# Nanobody designs against a Paenibacillus carrier domain

The target was a carrier domain-containing protein from Paenibacillus, and the sequence used may represent just one of its domains. The site was a largely hydrophobic surface of helices and adjoining loops, with a few polar and acidic side chains. All structures and binding outcomes here were computed, and none came from an assay.

Target sequence: MSDFELEVRSKLQEIVGGLTSADVSEINDNVDLIQDIGLNSIDMIQLIVIVEQKFQIEIPAEDMIISNFQIYGKVIEYILEKVNVKGGDV

Starting nanobody: EVQLAESGGGLVEPGGSLRLSCAASGRTVSELLMGWGRQAPGKQRELVATILPGDRLLYVDSVKGRFTISRDNAKNTVYLQMNSLKPEDTAVYYCNAIEEVGTVVTELSWGQGTQVTVSS

Predicted starting complex, target first:
Amino acid sequence: MSDFELEVRSKLQEIVGGLTSADVSEINDNVDLIQDIGLNSIDMIQLIVIVEQKFQIEIPAEDMIISNFQIYGKVIEYILEKVNVKGGDV
Amino acid sequence: EVQLAESGGGLVEPGGSLRLSCAASGRTVSELLMGWGRQAPGKQRELVATILPGDRLLYVDSVKGRFTISRDNAKNTVYLQMNSLKPEDTAVYYCNAIEEVGTVVTELSWGQGTQVTVSS
Repeated sequence: MSDFELEVRSKLQEIVGGLTSADVSEINDNVDLIQDIGLNSIDMIQLIVIVEQKFQIEIPAEDMIISNFQIYGKVIEYILEKVNVKGGDV
Repeated sequence: EVQLAESGGGLVEPGGSLRLSCAASGRTVSELLMGWGRQAPGKQRELVATILPGDRLLYVDSVKGRFTISRDNAKNTVYLQMNSLKPEDTAVYYCNAIEEVGTVVTELSWGQGTQVTVSS
């Protein structure tokens, strides 16, 4: 796992930890933030707002669907893809 | 304090359309994150659509492409245009207001709800 991916994972774990009283220290990629962690609609909006701010990305309209931010590992993959595009040649 | 009043619900056939309205008072809708939720009988209230910062529109998967949220700042009103309605869209629809300060979002209010019934 790259140092960059480790940083993204650390930041996202901190973000999720701030949204729940549950212990997130061993959160894994298959965790459902709504069904397993119990984030409600406001928590999901809060997550999206913080992710854009912390990672300096702008989520496009076609990706603004709740399920894109529901599974922890998919959120990680999404952030890695968007930050690489922002910082890369593409 | 913000007060929200929903209207526009009714009975409609599958495939039909409705336009819901949410009149706001006490605050201006342009300074808030306005949205819609719904609650079907025996189920929890779920997010339907929200206007996020930068006027980006967030939807739940089941309504994306069929429902459109919009805002009229002059009338201090938010709308939900619902097209291609399905029986599973049957629910009480609620308008909500969220305040964003920095990156912190806080739920301010929900309206009283308006019933939408889609039946064959």

Numbering runs sequentially along each chain, without an antibody numbering scheme. The nanobody's CDR3 lay against the target helix bearing I42, Q46 and Q53. Its CDR2 and nearby framework covered target I45, I48, E52 and the stretch from M64 to S67. Every swap was made in the nanobody and judged against the working design, meaning the best one up to that point.

## 1. L58P

Given L58P, the model expected greatly diminished binding. In CDR2, L58 had nestled among target I48, M64, I65 and I66, whereas the proline design yielded no reliable pose. Proline has less reach and restricts the backbone, so it may have both emptied this hydrophobic patch and distorted the neighboring strand.

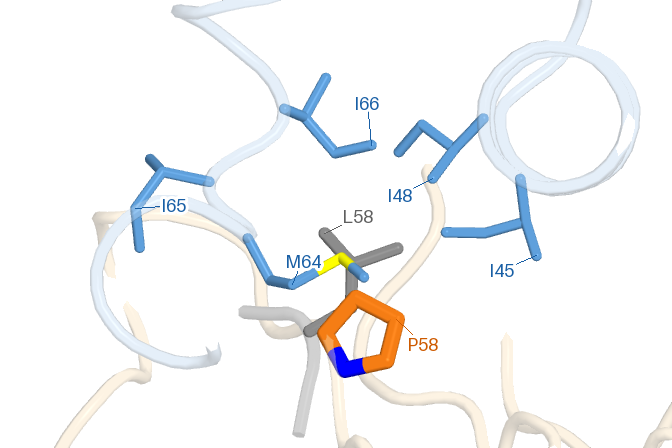
L58P near target I45, I48, M64, I65 and I66, with the old side chain in gray, the new one in orange and target residues in blue. Each close-up shows one of several predicted models, with close polar atoms joined by dashes; the text goes by what most predictions agree on, which may be fewer bonds.

## 2. E107Q

In the computational screen, E107Q was predicted to weaken binding. E107 in CDR3 had rested against target I42, and glutamine made no lasting contact. The two side chains are similar in size, which points to the lost charge, although a contact with isoleucine does not explain why charge would matter.

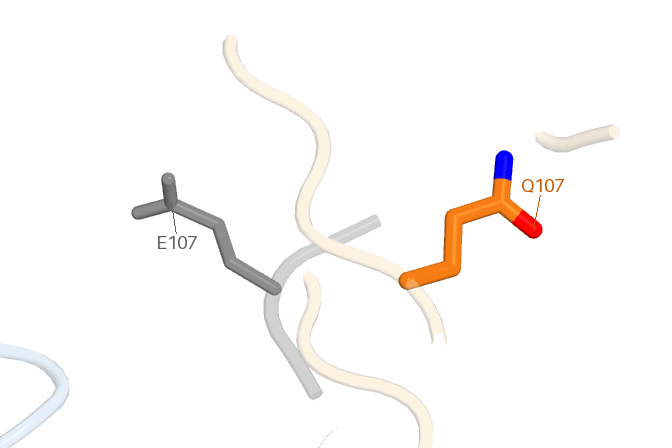
E107Q, with the old binder laid onto the new pose and no target residue close enough to draw.

## 3. L58M

With L58M in place, predicted binding was weaker than for the working design. Methionine kept leucine's contacts with target I48, M64 and I66 but lost I65. It is still hydrophobic, so the cost may have come from shape, with a flexible, unbranched chain fitting less snugly.

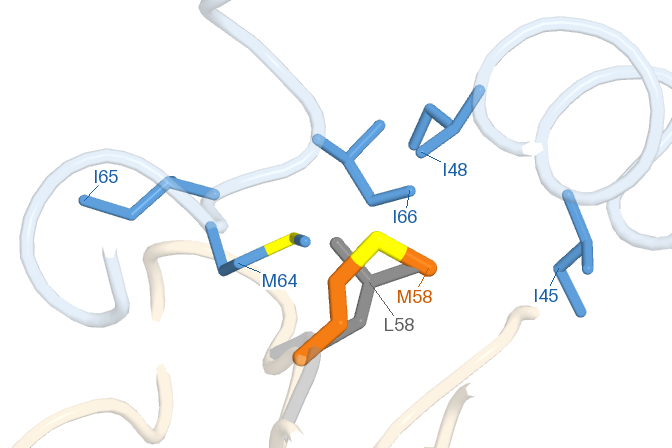
L58M beside target I45, I48, M64, I65 and I66.

## 4. G54R

Given G54R, the model expected improved binding. Glycine at this CDR2 position had made no consistent contact, and arginine only grazed target E58. A positive charge near an acidic patch could help, but so faint a contact was thin evidence for that explanation. R54 entered the working design.

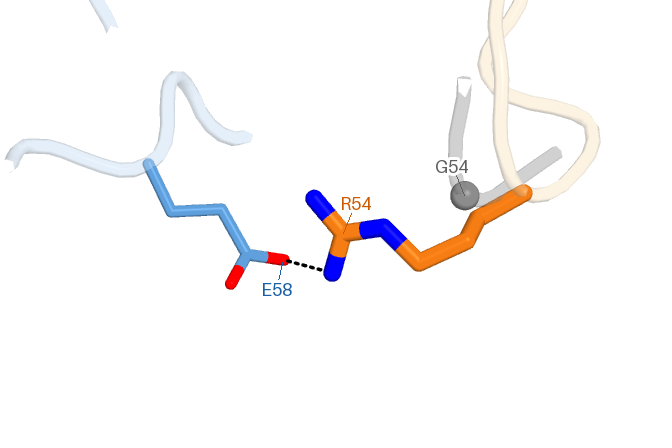
G54R and target E58.

## 5. I98M and E107D

Together, I98M and E107D were predicted to strengthen binding. Both CDR3 positions touched target I42 before and after. Elsewhere, binder V105 picked up target V49 as binder T103 released it, and binder L47 lost target I45. Flexible methionine and a shorter acid may have let CDR3 settle differently on the helix, but neither swap could be credited alone. Both were carried forward.

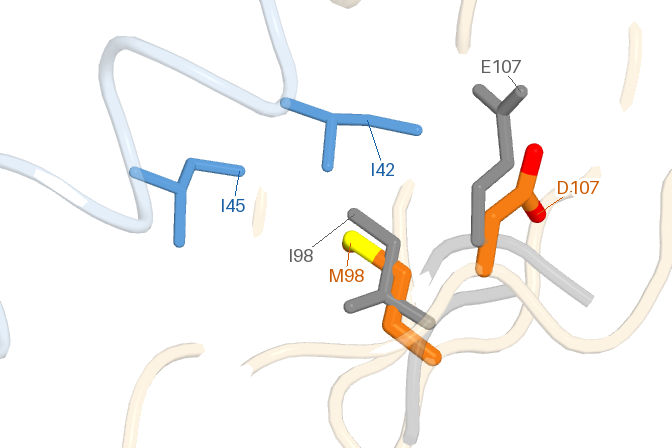
I98M and E107D with target I42 and I45.

## 6. V105D

With V105D in place, modelled binding was far weaker. V105 in CDR3 had packed against target I45, Q46 and V49 and made a backbone hydrogen bond to Q46. Aspartate held none of these contacts. The loop rearranged, with binder V101, T106 and L108 finding the target while T103 and D107 lost packing. The likely cause was the cost of burying a charge against a hydrophobic helix face.

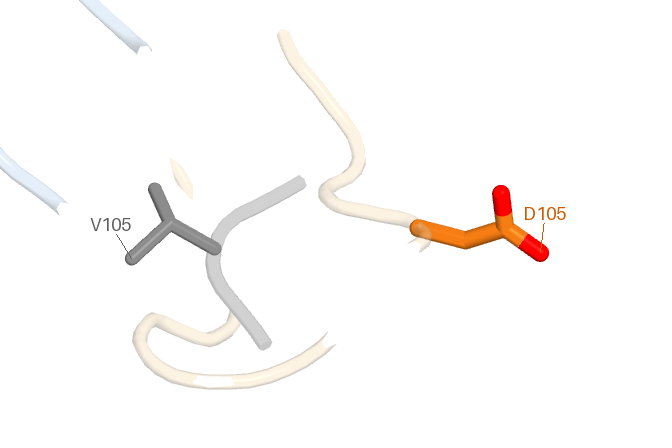
V105D, with the old binder superposed on the new pose and no target residue near enough to show.

## 7. R56G and L58F

Given R56G and L58F, the model expected much poorer binding. R56 in CDR2 had formed a salt bridge with target E52, hydrogen-bonded to the backbone of target I59 and leaned on target M64. L58 had filled the space among target I45, I48, M64, I65 and I66. The new design had no dependable pose. Removing a polar anchor and crowding the hydrophobic patch could each have contributed.

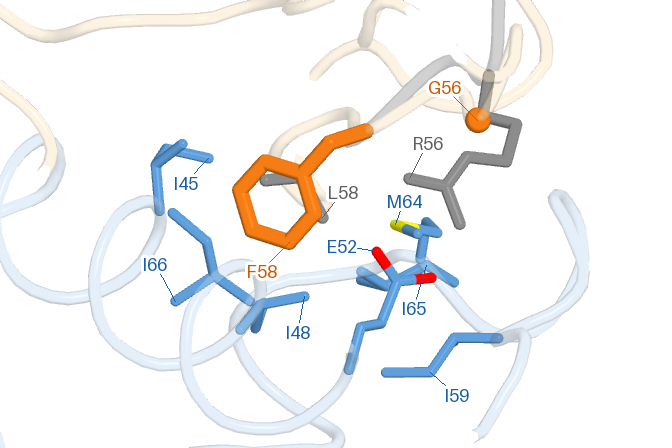
R56G and L58F with target I45, I48, E52, I59, M64, I65 and I66.

## 8. R54G

Reverting with R54G was predicted to leave binding essentially unchanged. In the working design, R54 by then formed salt bridges with target E52 and E58, and glycine gave up both. Exposed salt bridges often contribute little because water competes for the charges. The result cast doubt on how much R54 added in this background, despite its earlier gain, but it stayed in the working design.

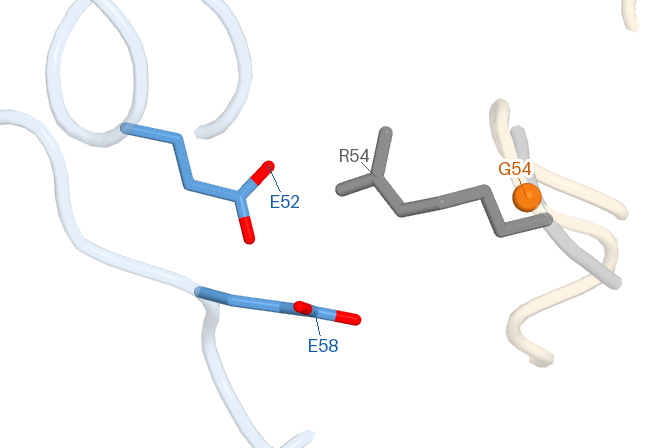
R54G near target E52 and E58.

## 9. Y59G

With Y59G in place, predicted binding fell sharply. Y59 in CDR2 had made backbone-to-backbone hydrogen bonds with target M64 and I66, and glycine retained them. However, binder D61 lost its packing on target S67 and its hydrogen bond to that residue's backbone. The tyrosine side chain may have supported this stretch of the nanobody, which glycine would leave more mobile.

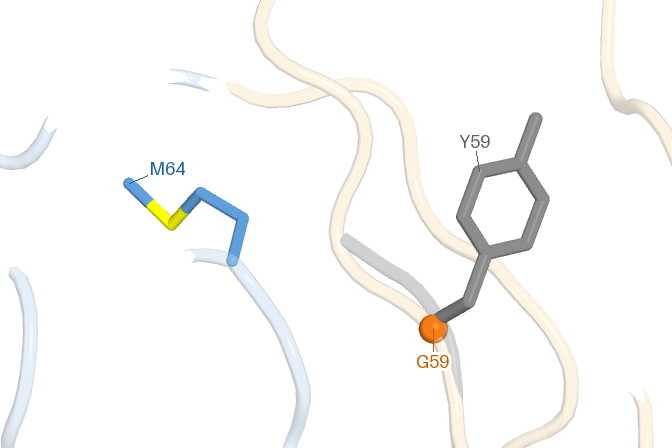
Y59G beside target M64.

## 10. L57F

Given L57F, the model expected diminished binding. Leucine and phenylalanine at this CDR2 position both only brushed target M64, so the ring added no useful packing. Contact with target I66 passed from binder V60 to binder L47. That suggested a small shift in seating, but the contacts did not clearly explain the loss.

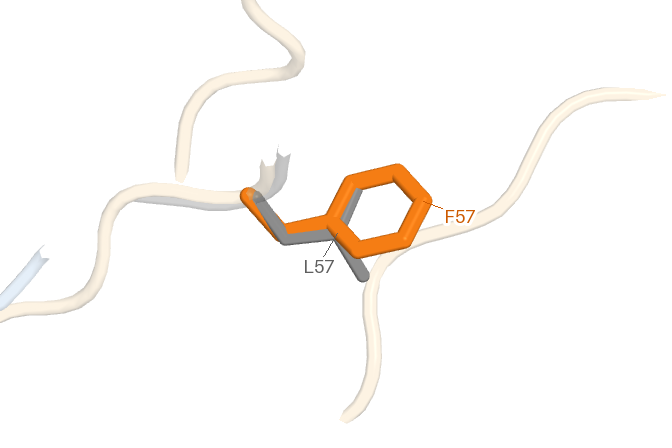
L57F, with no target residue close enough to draw.

## 11. R56S

The screen predicted that R56S would greatly weaken binding. Serine lost the salt bridge to target E52 and the hydrogen bond to the target I59 backbone, and scarcely reached target M64. A new hydrogen bond from binder K64 to the target A61 backbone did not compensate. Arginine's length and charged tip appeared to matter here, and losing them might have been enough to account for design 7.

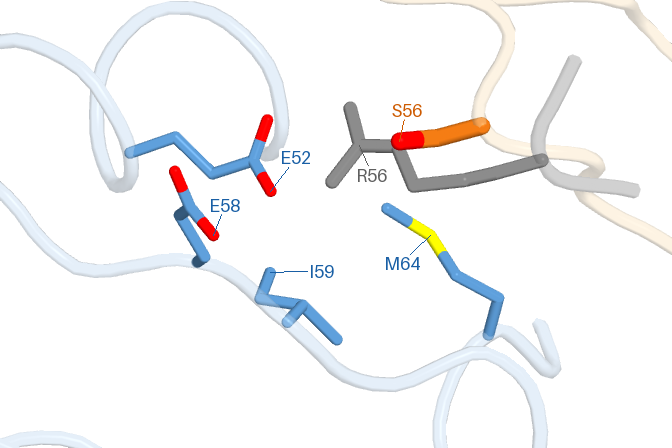
R56S with target E52, E58, I59 and M64.

## 12. L58Y

With L58Y in place, computed binding was much weaker. Tyrosine touched the same target residues as leucine: I45, I48, M64, I65 and I66. Binder L47 also gained target I42, and binder K64 bonded to the target A61 backbone. The added contacts evidently did not mean a better fit. A bulky ring with a polar hydroxyl probably suited this hydrophobic space poorly.

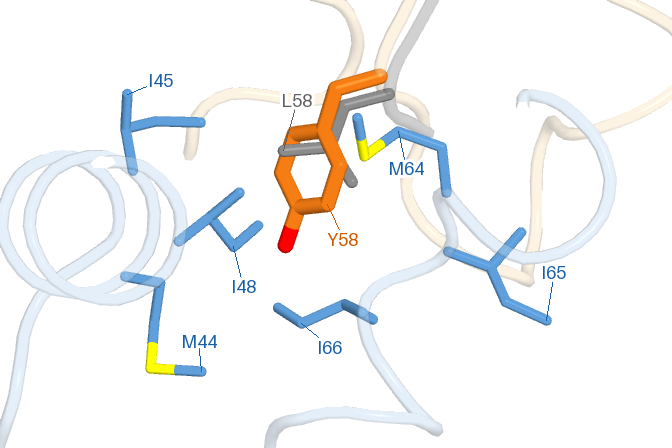
L58Y among target M44, I45, I48, M64, I65 and I66.

## 13. T103H

Given T103H, the model expected improved binding. Like threonine, histidine at this CDR3 position made a backbone hydrogen bond to target Q46 and packed against target Q53. Its ring may have offered a broader polar surface to the glutamine, though the unchanged partners left the reason uncertain. H103 joined the working design.

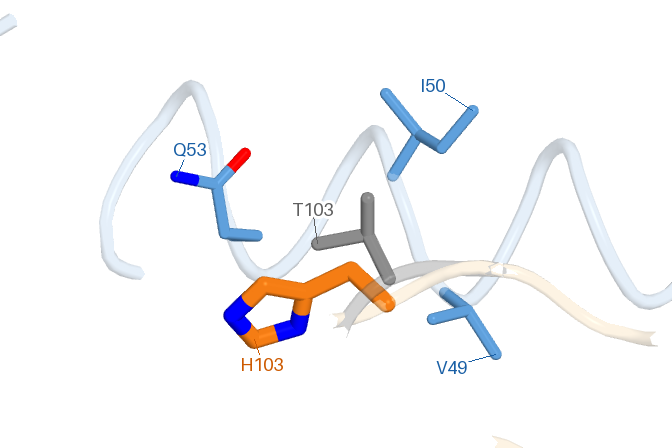
T103H near target V49, I50 and Q53.

## 14. T50M

T50M was predicted to weaken binding. Both side chains at this CDR2 position touched target I45, while binder L47 took over the target I66 contact from binder V60. Methionine found no new partner, and its extra length may have nudged apart surfaces that threonine already fitted.

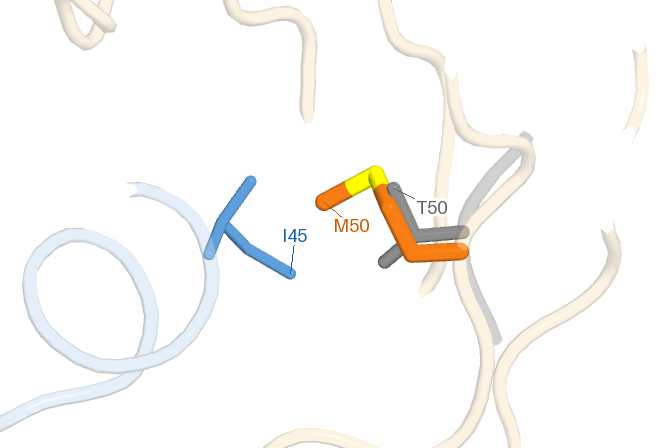
T50M against target I45.

## 15. Y59F and V105T

With Y59F and V105T in place, predicted binding was far weaker. F59 preserved the backbone bonds to target M64 and I66. T105 still touched target Q46 but lost its backbone bond to it, along with packing on target I45 and V49. Binder H103 also lost its bond to Q46, and binder L52 and R54 lost target I45 and E52, respectively. A polar group at 105 was a plausible cause, echoing V105D, but removal of the tyrosine hydroxyl could not be excluded.

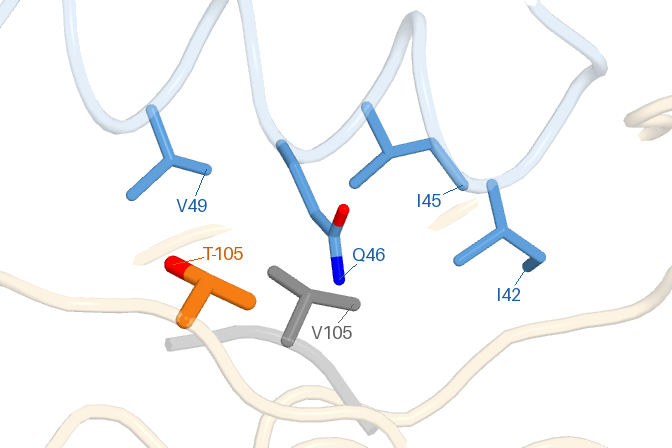
V105T with target I42, I45, Q46 and V49.

## 16. T50S and L52A

Given T50S and L52A, the model expected greatly diminished binding. In CDR2, T50 had touched target I45, and L52 had spanned target I45 and M64. With both shortened, no convincing pose emerged. The pair probably removed too much nonpolar cover around I45, though their separate shares were unknown.

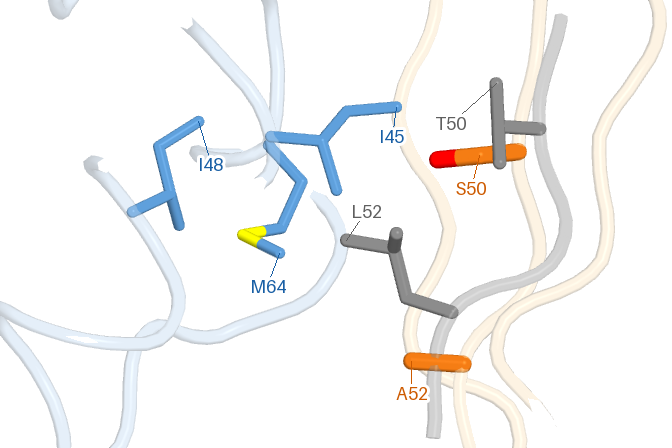
T50S and L52A near target I45, I48 and M64.

## 17. V105I

In the screen, V105I was predicted to leave binding about the same. Isoleucine reproduced valine's packing on target I45, Q46 and V49 and its backbone bond to Q46. The position seemed to accept an extra carbon in a branched, nonpolar side chain without benefiting from it. The working design kept valine.

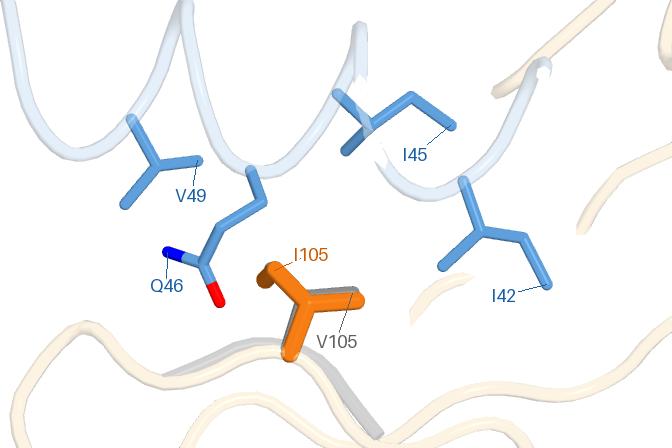
V105I against target I42, I45, Q46 and V49.

## 18. H103E and D107W

With H103E and D107W in place, modelled binding dropped steeply. E103 kept the backbone bond to target Q46 but packed on target K54 instead of Q53, and W107 touched target I42 as aspartate had. Binder L52 and V105 both lost target I45, while binder L47 gained it. An acid at 103 or a large neutral ring at 107 may have displaced CDR3, and the paired swaps could not be separated.

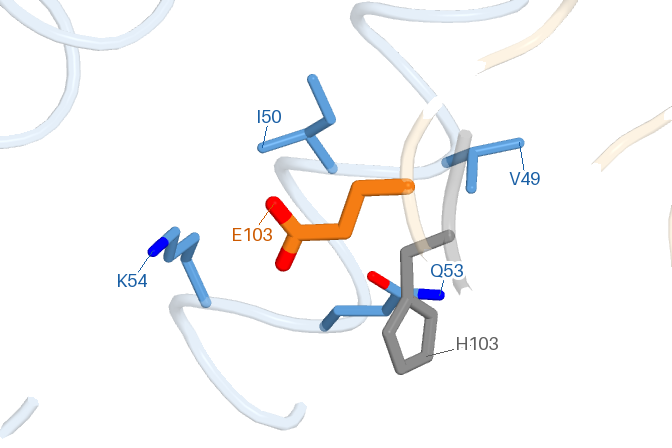
H103E near target V49, I50, Q53 and K54.

## 19. L58V

Given L58V, the model expected roughly unaltered binding. Valine kept target I48, M64 and I66, gained I45 and lost I65. Binder L52, R54 and D61 each shed a contact without evident cost. Since methionine had also lost I65 and fared worse, compact branching seemed more important than that particular contact. Leucine was retained.

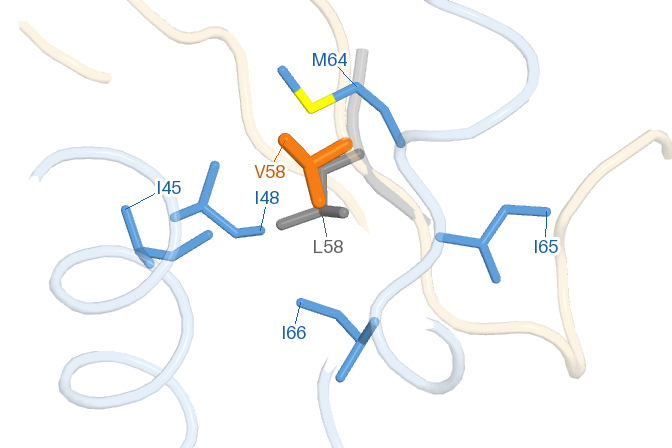
L58V among target I45, I48, M64, I65 and I66.

## The final design and what the target wants

The best design overall was design 13, carrying G54R, I98M, T103H and E107D. It was predicted to bind far better than the starting nanobody, and its interface was modelled with confidence.

Final nanobody: EVQLAESGGGLVEPGGSLRLSCAASGRTVSELLMGWGRQAPGKQRELVATILPRDRLLYVDSVKGRFTISRDNAKNTVYLQMNSLKPEDTAVYYCNAMEEVGHVVTDLSWGQGTQVTVSS

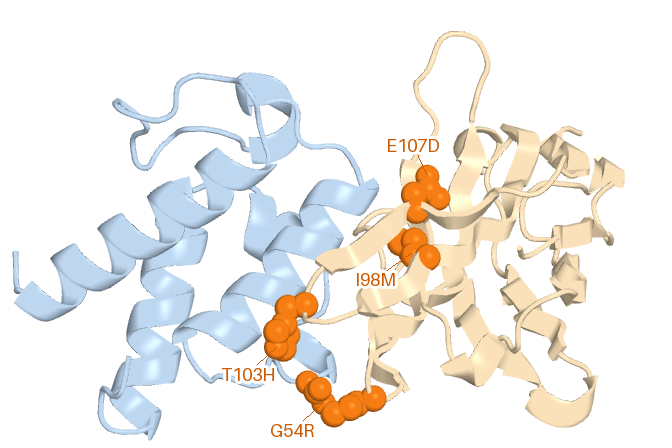
The final complex, with the target in pale blue, the binder in pale orange and side chains that differ from the start as orange spheres.

The predictions favored compact, branched hydrophobic side chains at two binder positions. Leucine or valine suited 58, facing target I48, M64 and I66, and valine or isoleucine suited 105, facing target I45, Q46 and V49. Binder T50 and L52 supplied further cover around target I45 and were best left alone.

Among polar contacts, the predictions most clearly favored binder R56, which reached target E52 and the I59 backbone, while the value of R54 remained uncertain. They also favored keeping binder Y59, whose backbone paired with target M64 and I66 and whose side chain may have helped hold binder D61 against target S67. In CDR3, they preferred histidine at 103 beside target Q53, and M98 and D107 as a pair over target I42.

The predictions argued against proline, methionine or tyrosine at 58, an acid and possibly any polar side chain at 105, and short side chains at 56 or 59. Extra bulk at 50 or 57, shrinking 50 and 52 together, and neutralizing 107 were also disfavored.